# Tuning a two-helix minibinder against a DUF1018 protein

The starting design is a 63-residue minibinder, two helices joined by an aspartate-rich loop, lying against a DUF1018 domain-containing protein from Campylobacterales. All structures here are computed, and every change in binding is a model's estimate rather than a lab measurement.

Target sequence: MTTKQKNAHAALIKQVHTSIRYQQYYRNEREQYVEMLMGAFGKDSSVALSVSELIILVNYLNMKCESLPTFTPKQSTPAQVWKIMQIWEAKARDKSDTALLSFCKRIIKKEYESPNKLEFNEAQKVILSLEKMK

Starting binder: SSAERRRRLQEAFYSAKERYDEEFNEFARDDDDDDDDEALAAFLARAQENMETFQQLLEALRR

In silico complex, binder last:
Amino acid sequence: MTTKQKNAHAALIKQVHTSIRYQQYYRNEREQYVEMLMGAFGKDSSVALSVSELIILVNYLNMKCESLPTFTPKQSTPAQVWKIMQIWEAKARDKSDTALLSFCKRIIKKEYESPNKLEFNEAQKVILSLEKMK
Amino acid sequence: SSAERRRRLQEAFYSAKERYDEEFNEFARDDDDDDDDEALAAFLARAQENMETFQQLLEALRR
């Protein structure tokens, strides 16, 4: 981490702790603060956040926004979908979408119309399983 | 549908967030002099405004 990165991070952490919503709601509500960070960023401490995550958090904590976007996208990312399709193309005998979705169903115990409907964590689980295929 | 529009905006937001981390890392990678403290502050202020706009758009689409 460069000096610029450290300085930006420290400045944003100071903004978190002096923010309106932190002072009024989260300072004395540790469990709610951690739950908010886990829901939005998947992390249990603000010091673990990236600069972009801290910027998003500061906007929320200073009442510029009424809510936080979720950290884990509800759905799979384009990068995850691309990786699923590449591994499937390379390894699957039946390259159809139907066969891929059946494979996904076996892994995650849910049915979806397409891989871009998978939840983020489900897509990661599918990728790991695909990498183990013979 | 409103659910599909929300999904597309969430993907754009996630992509923008990832892009901001990349742009920040490129900006902060340089071994620049102390004169860049003002540039760093301007970069952060601009990023905060841009992300605020994205966050408010996501809120509007929840309805």
């Amino acid at each position: 981490m460069t000096t610029k990165q450290k300085n930006a991070h420290a400045a944003l952490i100071k903004q978190v702790h002096t923010s309106i919503r932190y002072q009024q709601y989260y300072r004395n509500e540790r469990e709610q603060y951690v739950e908010m960070l886990m829901g939005a960023f998947g992390k249990d401490s603000s010091v673990a956040l990236s600069v972009s995550e801290l910027i998003i958090l500061v906007n929320y904590l200073n009442m510029k926004c009424e809510s936080l976007p979720t950290f884990t996208p509800k759905q799979s990312t384009p990068a995850q979908v691309w990786k699923i399709m590449q591994i499937w193309e390379a390894k699957a005998r039946d390259k159809s979408d139907t066969a891929l979705l059946s494979f996904c169903k076996r892994i995650i115990k849910k049915e979806y119309e397409s891989p871009n409907k998978l939840e983020f964590n489900e897509a990661q689980k599918v990728i790991l399983s695909l990498e183990k295929m013979k | 549908s409103s659910a599909e529009r929300r999904r597309r905006l969430q993907e754009a937001f996630y992509s923008a967030k990832e892009r901001y981390d990349e742009e920040f890392n490129e900006f902060a990678r340089d071994d620049d002099d102390d004169d860049d403290d003002e540039a760093l502050a301007a970069f952060l202020a601009r990023a905060q405004e841009n992300m605020e706009t994205f966050q408010q758009l996501l809120e509007a689409l929840r309805r």

The binder's first helix sets F13 against target I56 and P69, D21 against target S50 and S52, and F24 against target Q5, A8 and V51. Its second helix covers target I55 and I56 with M51, while binder Q55 and E59 reach the target loop around C65. Near the turn, binder aspartates pair with target K4. Each step mutates the best design so far and is compared with it.

## Step 1: E4D, Y14K, E59A

What these mutations do to predicted binding is reduce it, and the variant cannot be placed reliably on the target. Binder E4 had no regular partner, but Y14 lay against target P73, and E59 hydrogen-bonded to the backbone of target E66 and S67. Alanine has no side chain for such bonds, though the blame can't be divided among the mutations.

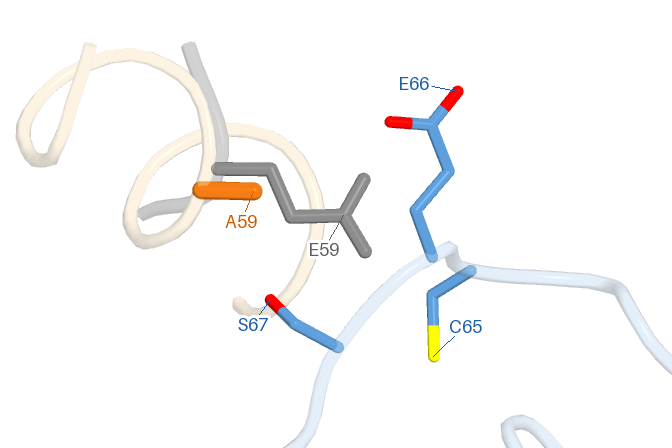
E59A beside target C65, E66 and S67, with the old side chain gray, the new one orange and target residues blue. Throughout, dashed lines are the polar contacts of just the one model drawn; some don't hold up in repeat predictions, and the text doesn't count them.

## Step 2: D21T, Q55Y, E59Y

Carrying these mutations, the design is probably a weaker binder, and its placement is uncertain. All the replaced residues were hydrogen bonders: D21 to target S50 and S52, Q55 to target N59 and the I56 backbone, and E59 to the target loop. Bulky tyrosines may fit those polar sites poorly.

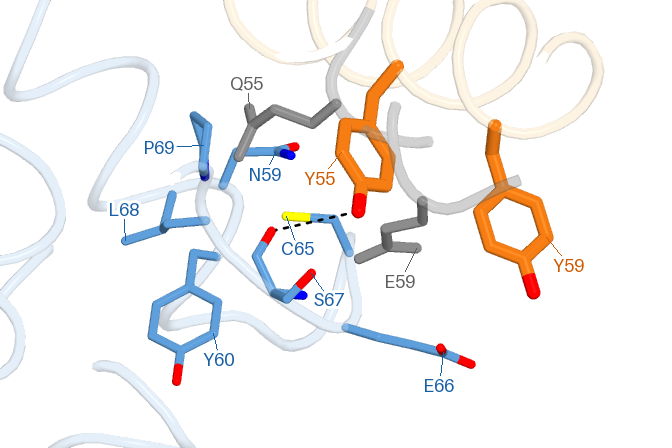
Q55Y and E59Y with target N59, Y60 and C65 through P69.

## Step 3: L9V, K17M, E52A

These mutations on the target: probable improvement, so all are carried forward. K17 formed a salt bridge with target E53. M17 gives that up, keeps touching E53 and I56, and adds S52, so a flexible nonpolar chain may suit this spot. A52 only grazes target N59 and K64, where E52 rested against K64, and position 9 stays out of the interface. No single mutation can claim the gain.

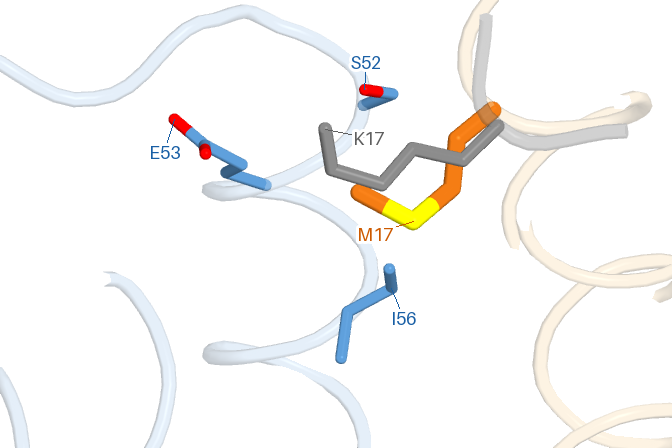
K17M with target S52, E53 and I56.

## Step 4: D33E, Q48Y, Q56D

The predicted outcome is a less stable complex, with no dependable binding mode. Binder Q48 had hydrogen-bonded to target Q15 and leaned on I55, while Q56 bonded to the target K64 backbone. Tyrosine may crowd the first site and aspartate may fall short at the second. D33 had no lasting contact to lose.

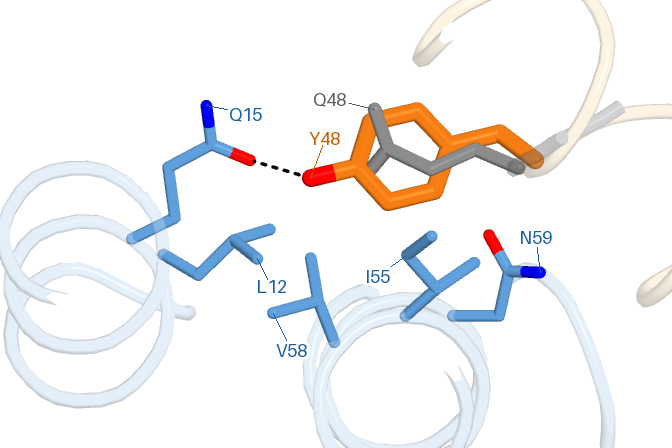
Q48Y with target L12, Q15, I55, V58 and N59.

## Step 5: R29Q, D30K, E59K

The computed verdict is strongly detrimental, and the model finds no convincing pose. R29 only brushed target T2. The other mutations reverse charges, D30K next to target K4 and E59K at the E66–S67 backbone. Repulsion from K4 and the loss of a hydrogen-bond acceptor are both plausible causes.

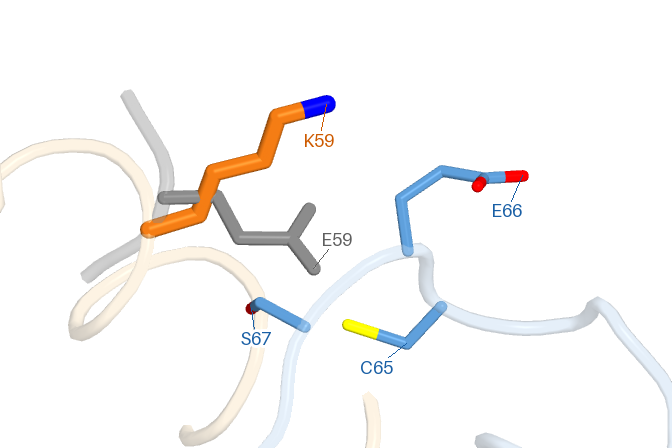
E59K with target C65, E66 and S67.

## Step 6: F13M

With F13M, the binder is expected to bind much more tightly, and the mutation is kept. Methionine touches the same target I56 and P69 as phenylalanine, so the contacts alone don't explain the size of the gain. A flexible chain may settle between them better than a rigid ring. Elsewhere, binder Q48 gains a hydrogen bond to target N59, while N25 loses one to target Q5.

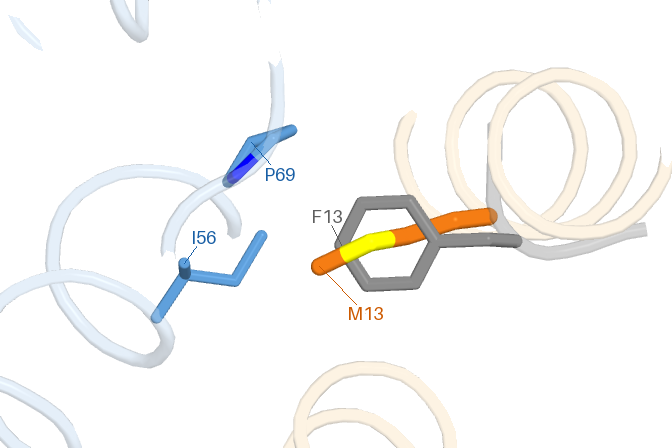
F13M with target I56 and P69.

## Step 7: F24D

What F24D does to predicted binding is cut it sharply, leaving no trustworthy pose. The ring had covered target Q5, A8 and V51. A short, charged aspartate is likely a poor substitute on this largely nonpolar patch.

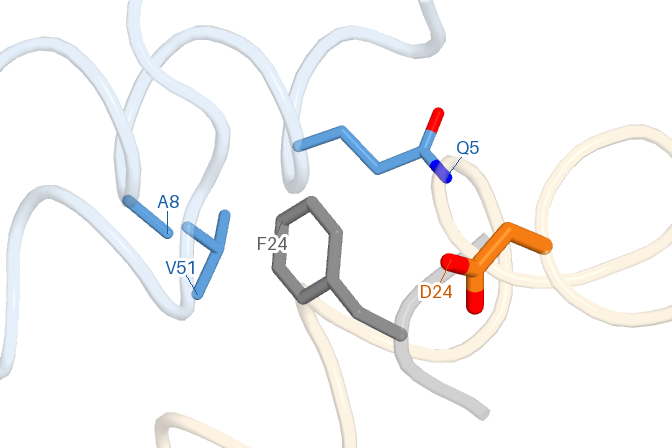
F24D with target Q5, A8 and V51, the variant laid onto the earlier design's pose.

## Step 8: M13Y, A47V, L58F

Carrying this set, the design is probably a far weaker binder. Y13 still meets target I56 and P69, and V47 and F58 make firmer contact with target I55 and P69 than their predecessors did. Binder M51, however, loses target I55. The result fits a dislike of rings at position 13, but the added bulk elsewhere could matter too.

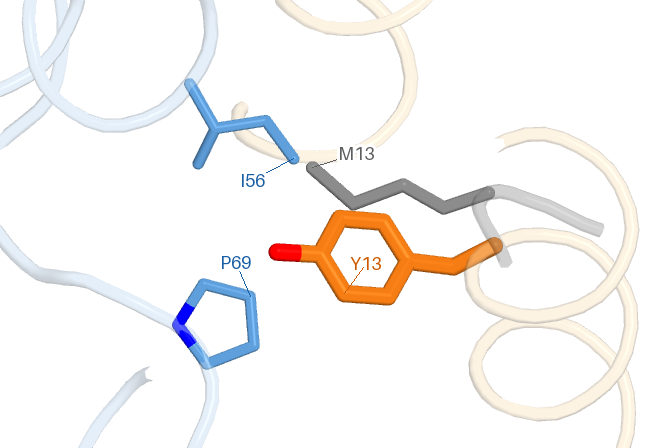
M13Y with target I56 and P69.

## Step 9: D21A

D21A on the target: probable severe impairment. Aspartate hydrogen-bonded to target S50 and to both the side chain and backbone of S52, whereas alanine merely skims S52. The carboxylate appears to anchor the binder at the start of this target helix, a classic place for an acidic group.

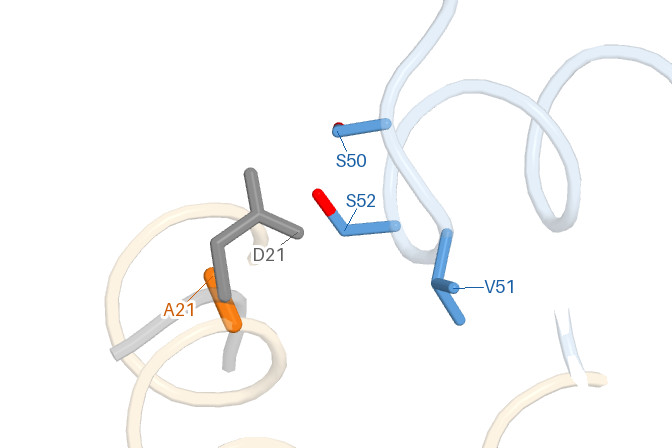
D21A with target S50, V51 and S52.

## Step 10: F24L

The modelled outcome of F24L is a much less stable complex. Leucine keeps target Q5 and V51 but no longer reaches A8, and binder D21 loses its bond to target S50. Being hydrophobic is apparently not enough here, and the ring's breadth may also hold the neighbouring anchor in position.

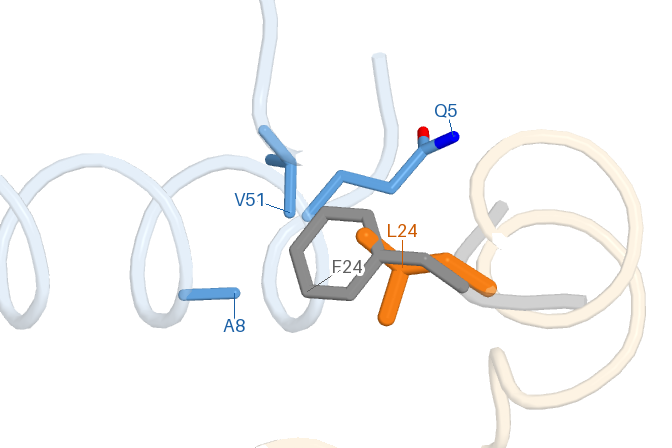
F24L with target Q5, A8 and V51, the old binder laid onto the new pose.

## Step 11: D31W, Q56W, E59I

The prediction for this variant is heavily unfavorable. W31 leans on target K4 more than D31 did, while W56 loses the faint contact Q56 had with target K64 and C65. I59 still rests against target C65, E66 and S67 but cannot make glutamate's bonds to their backbone, which may be the costly part.

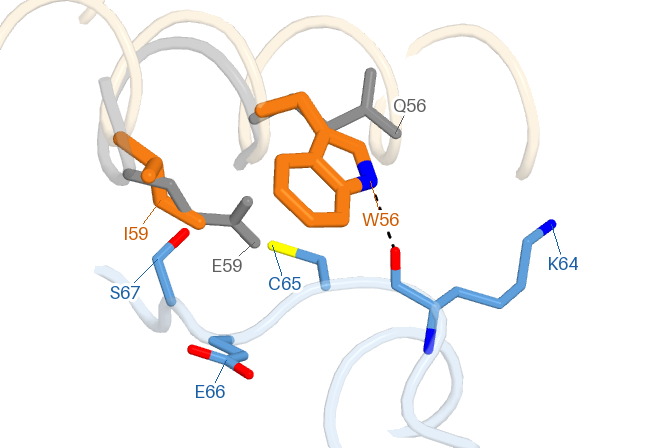
E59I and Q56W with target K64, C65, E66 and S67.

## Step 12: F24L, D33L, L44I

With these mutations, the binder is expected to bind far less tightly. L24 again misses target A8, and the bond from binder D21 to target S50 again goes. L33 drops the backbone hydrogen bond D33 made to target K4, and I44 stays as marginal as L44. Since F24L alone is predicted to be very costly, it could account for the result.

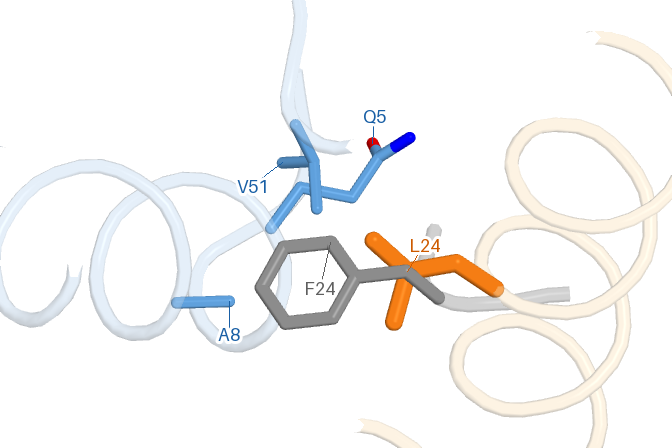
F24L with target Q5, A8 and V51.

## Step 13: F24H, D35S, E59R

These mutations greatly reduce predicted binding, and the pose becomes unreliable. Histidine offers a smaller, more polar ring to target Q5, A8 and V51, and arginine brings hydrogen-bond donors to a loop that E59 engaged as an acceptor. Either could be responsible. D35 had no consistent target partner.

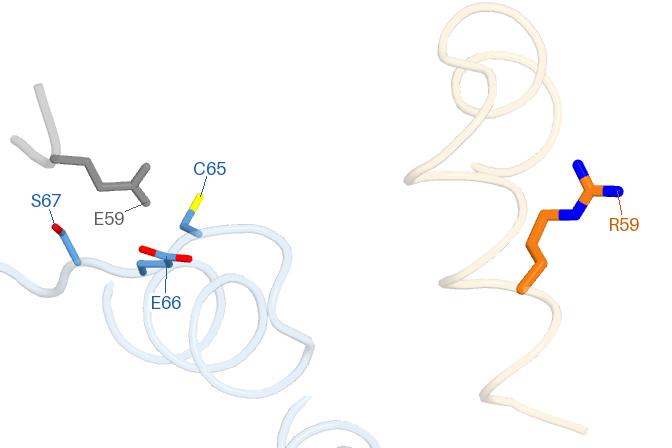
E59R with target C65, E66 and S67, the variant laid onto the earlier design's pose.

## Step 14: D21W

Carrying D21W, the design is probably a much weaker binder. Tryptophan gives up the hydrogen bonds to target S50 and S52 and lies against V51, which binder F24 no longer touches. The large ring seems to remove one anchor and displace another.

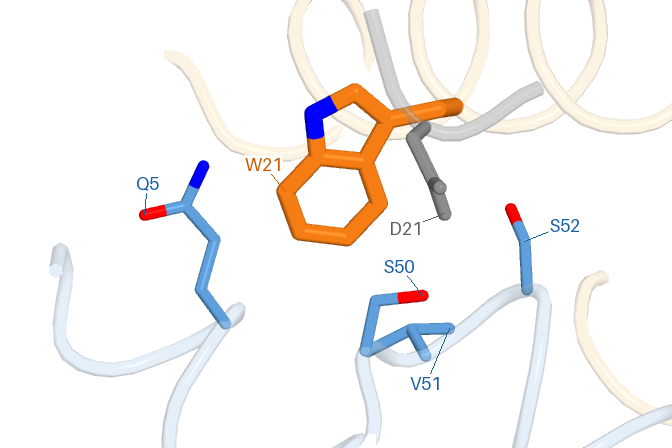
D21W with target Q5, S50, V51 and S52.

## Step 15: Q10K, N25K, E59N

This combination on the target: probable wash, so it is not kept. K10 preserves the bond to the target T70 backbone, and K25 preserves the backbone bond to target Q5. N59 makes less packing contact than glutamate but still hydrogen-bonds to target E66 and S67. That suggests position 59 can manage without a charge if it keeps bonding, though the mutations could offset one another.

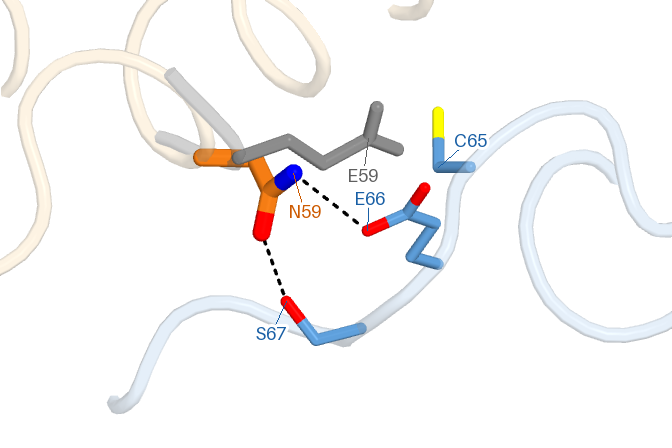
E59N with target C65, E66 and S67.

## Step 16: D21T

The predicted outcome of D21T is a greatly destabilized complex. Threonine keeps a hydrogen bond to target S52 but loses those to S50 and the S52 backbone. A hydroxyl apparently cannot do the work of a carboxylate here.

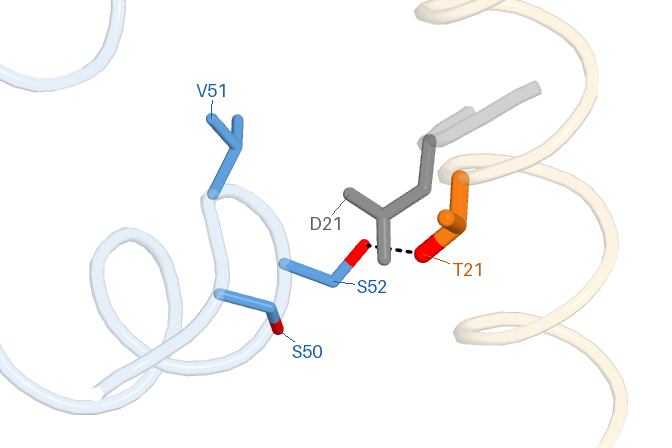
D21T with target S50, V51 and S52.

## Step 17: Q55D

The computed verdict on Q55D is strongly detrimental. Glutamine linked the target's helix and loop, bonding to N59 and the backbones of I56 and S67. Aspartate only grazes target C65, and binder Q48 also loses target I55 and N59. The site probably needs glutamine's reach and its ability to both donate and accept hydrogen bonds.

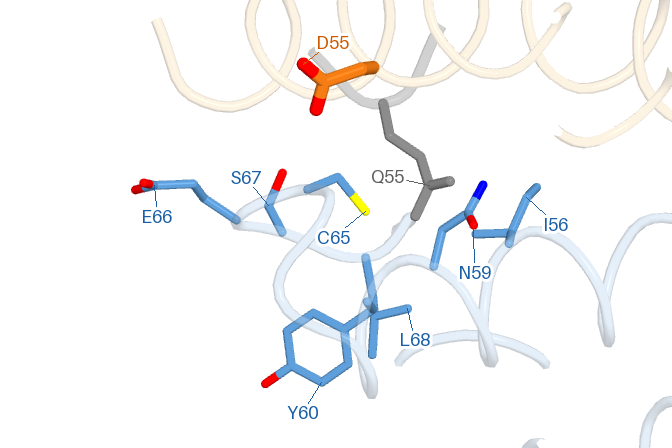
Q55D with target I56, N59, Y60 and C65 through L68.

## Step 18: R6Q, Q10I, L40E

With these mutations, the binder is expected to bind much less tightly. Q6 loses arginine's light touch on target L68 and T70, and I10 loses the hydrogen bond to the T70 backbone. E40, like L40, sits at the fringe of target K4 and A8. The lost T70 bond is one suspect, but a new charge at position 40 is another.

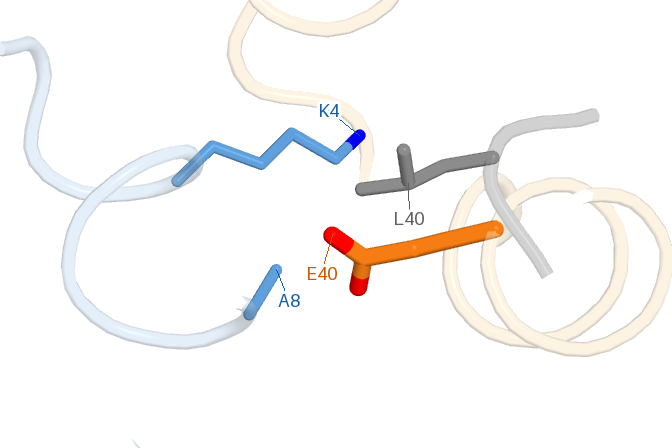
L40E with target K4 and A8.

## Step 19: E59D

What E59D does to predicted binding is improve it, and it is kept. Aspartate retains the bonds to the target E66 and S67 backbone and adds further hydrogen bonding to S67, while binder L58 settles against that same serine. The shorter chain may draw the helix closer to the loop while keeping the carboxylate.

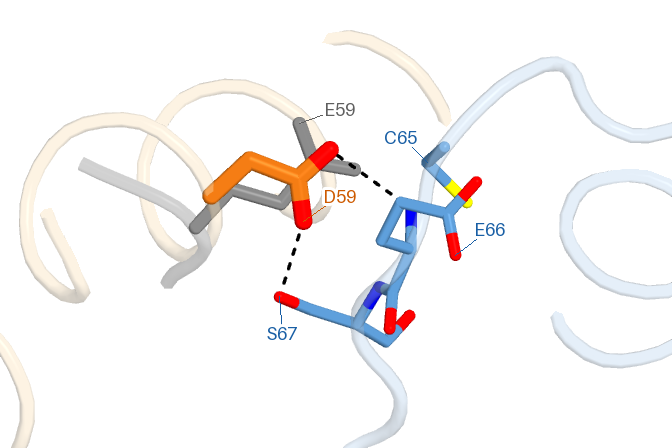
E59D with target C65, E66 and S67.

## What this target wants from a binder

The best design overall carries L9V, F13M, K17M, E52A and E59D. It is predicted to bind far better than the start, with a confidently modelled interface.

Final binder: SSAERRRRVQEAMYSAMERYDEEFNEFARDDDDDDDDEALAAFLARAQENMATFQQLLDALRR

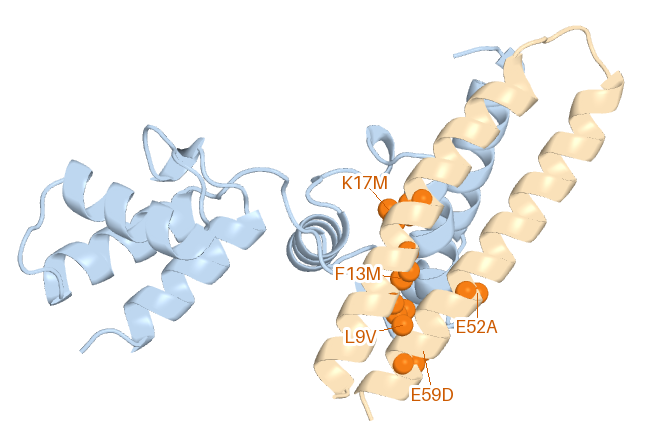
The whole final complex, with the target pale blue, the binder pale orange and the side chains that differ from the start as orange spheres.

The predictions favor flexible nonpolar side chains around target I56. Methionine at binder position 13 has the clearest support, with M17 and M51 alongside it in the model. The patch of target Q5, A8 and V51 favors phenylalanine at position 24, where even leucine falls well short.

The polar anchors look just as particular. The predictions favor aspartate at 21 for target S50 and S52, glutamine at 55 to bridge helix and loop, and a short acceptor at 59, preferably aspartate, for the E66–S67 backbone. A hydrogen-bonding side chain at position 10 for target T70 may also be worth keeping.

They disfavor shrinking F24, shortening Q55 to aspartate, or replacing D21 with something small, bulky or merely polar. Aromatic rings at 13 and nonpolar or positive residues at 59 also fare poorly, although the evidence at 59 comes only from combined mutations.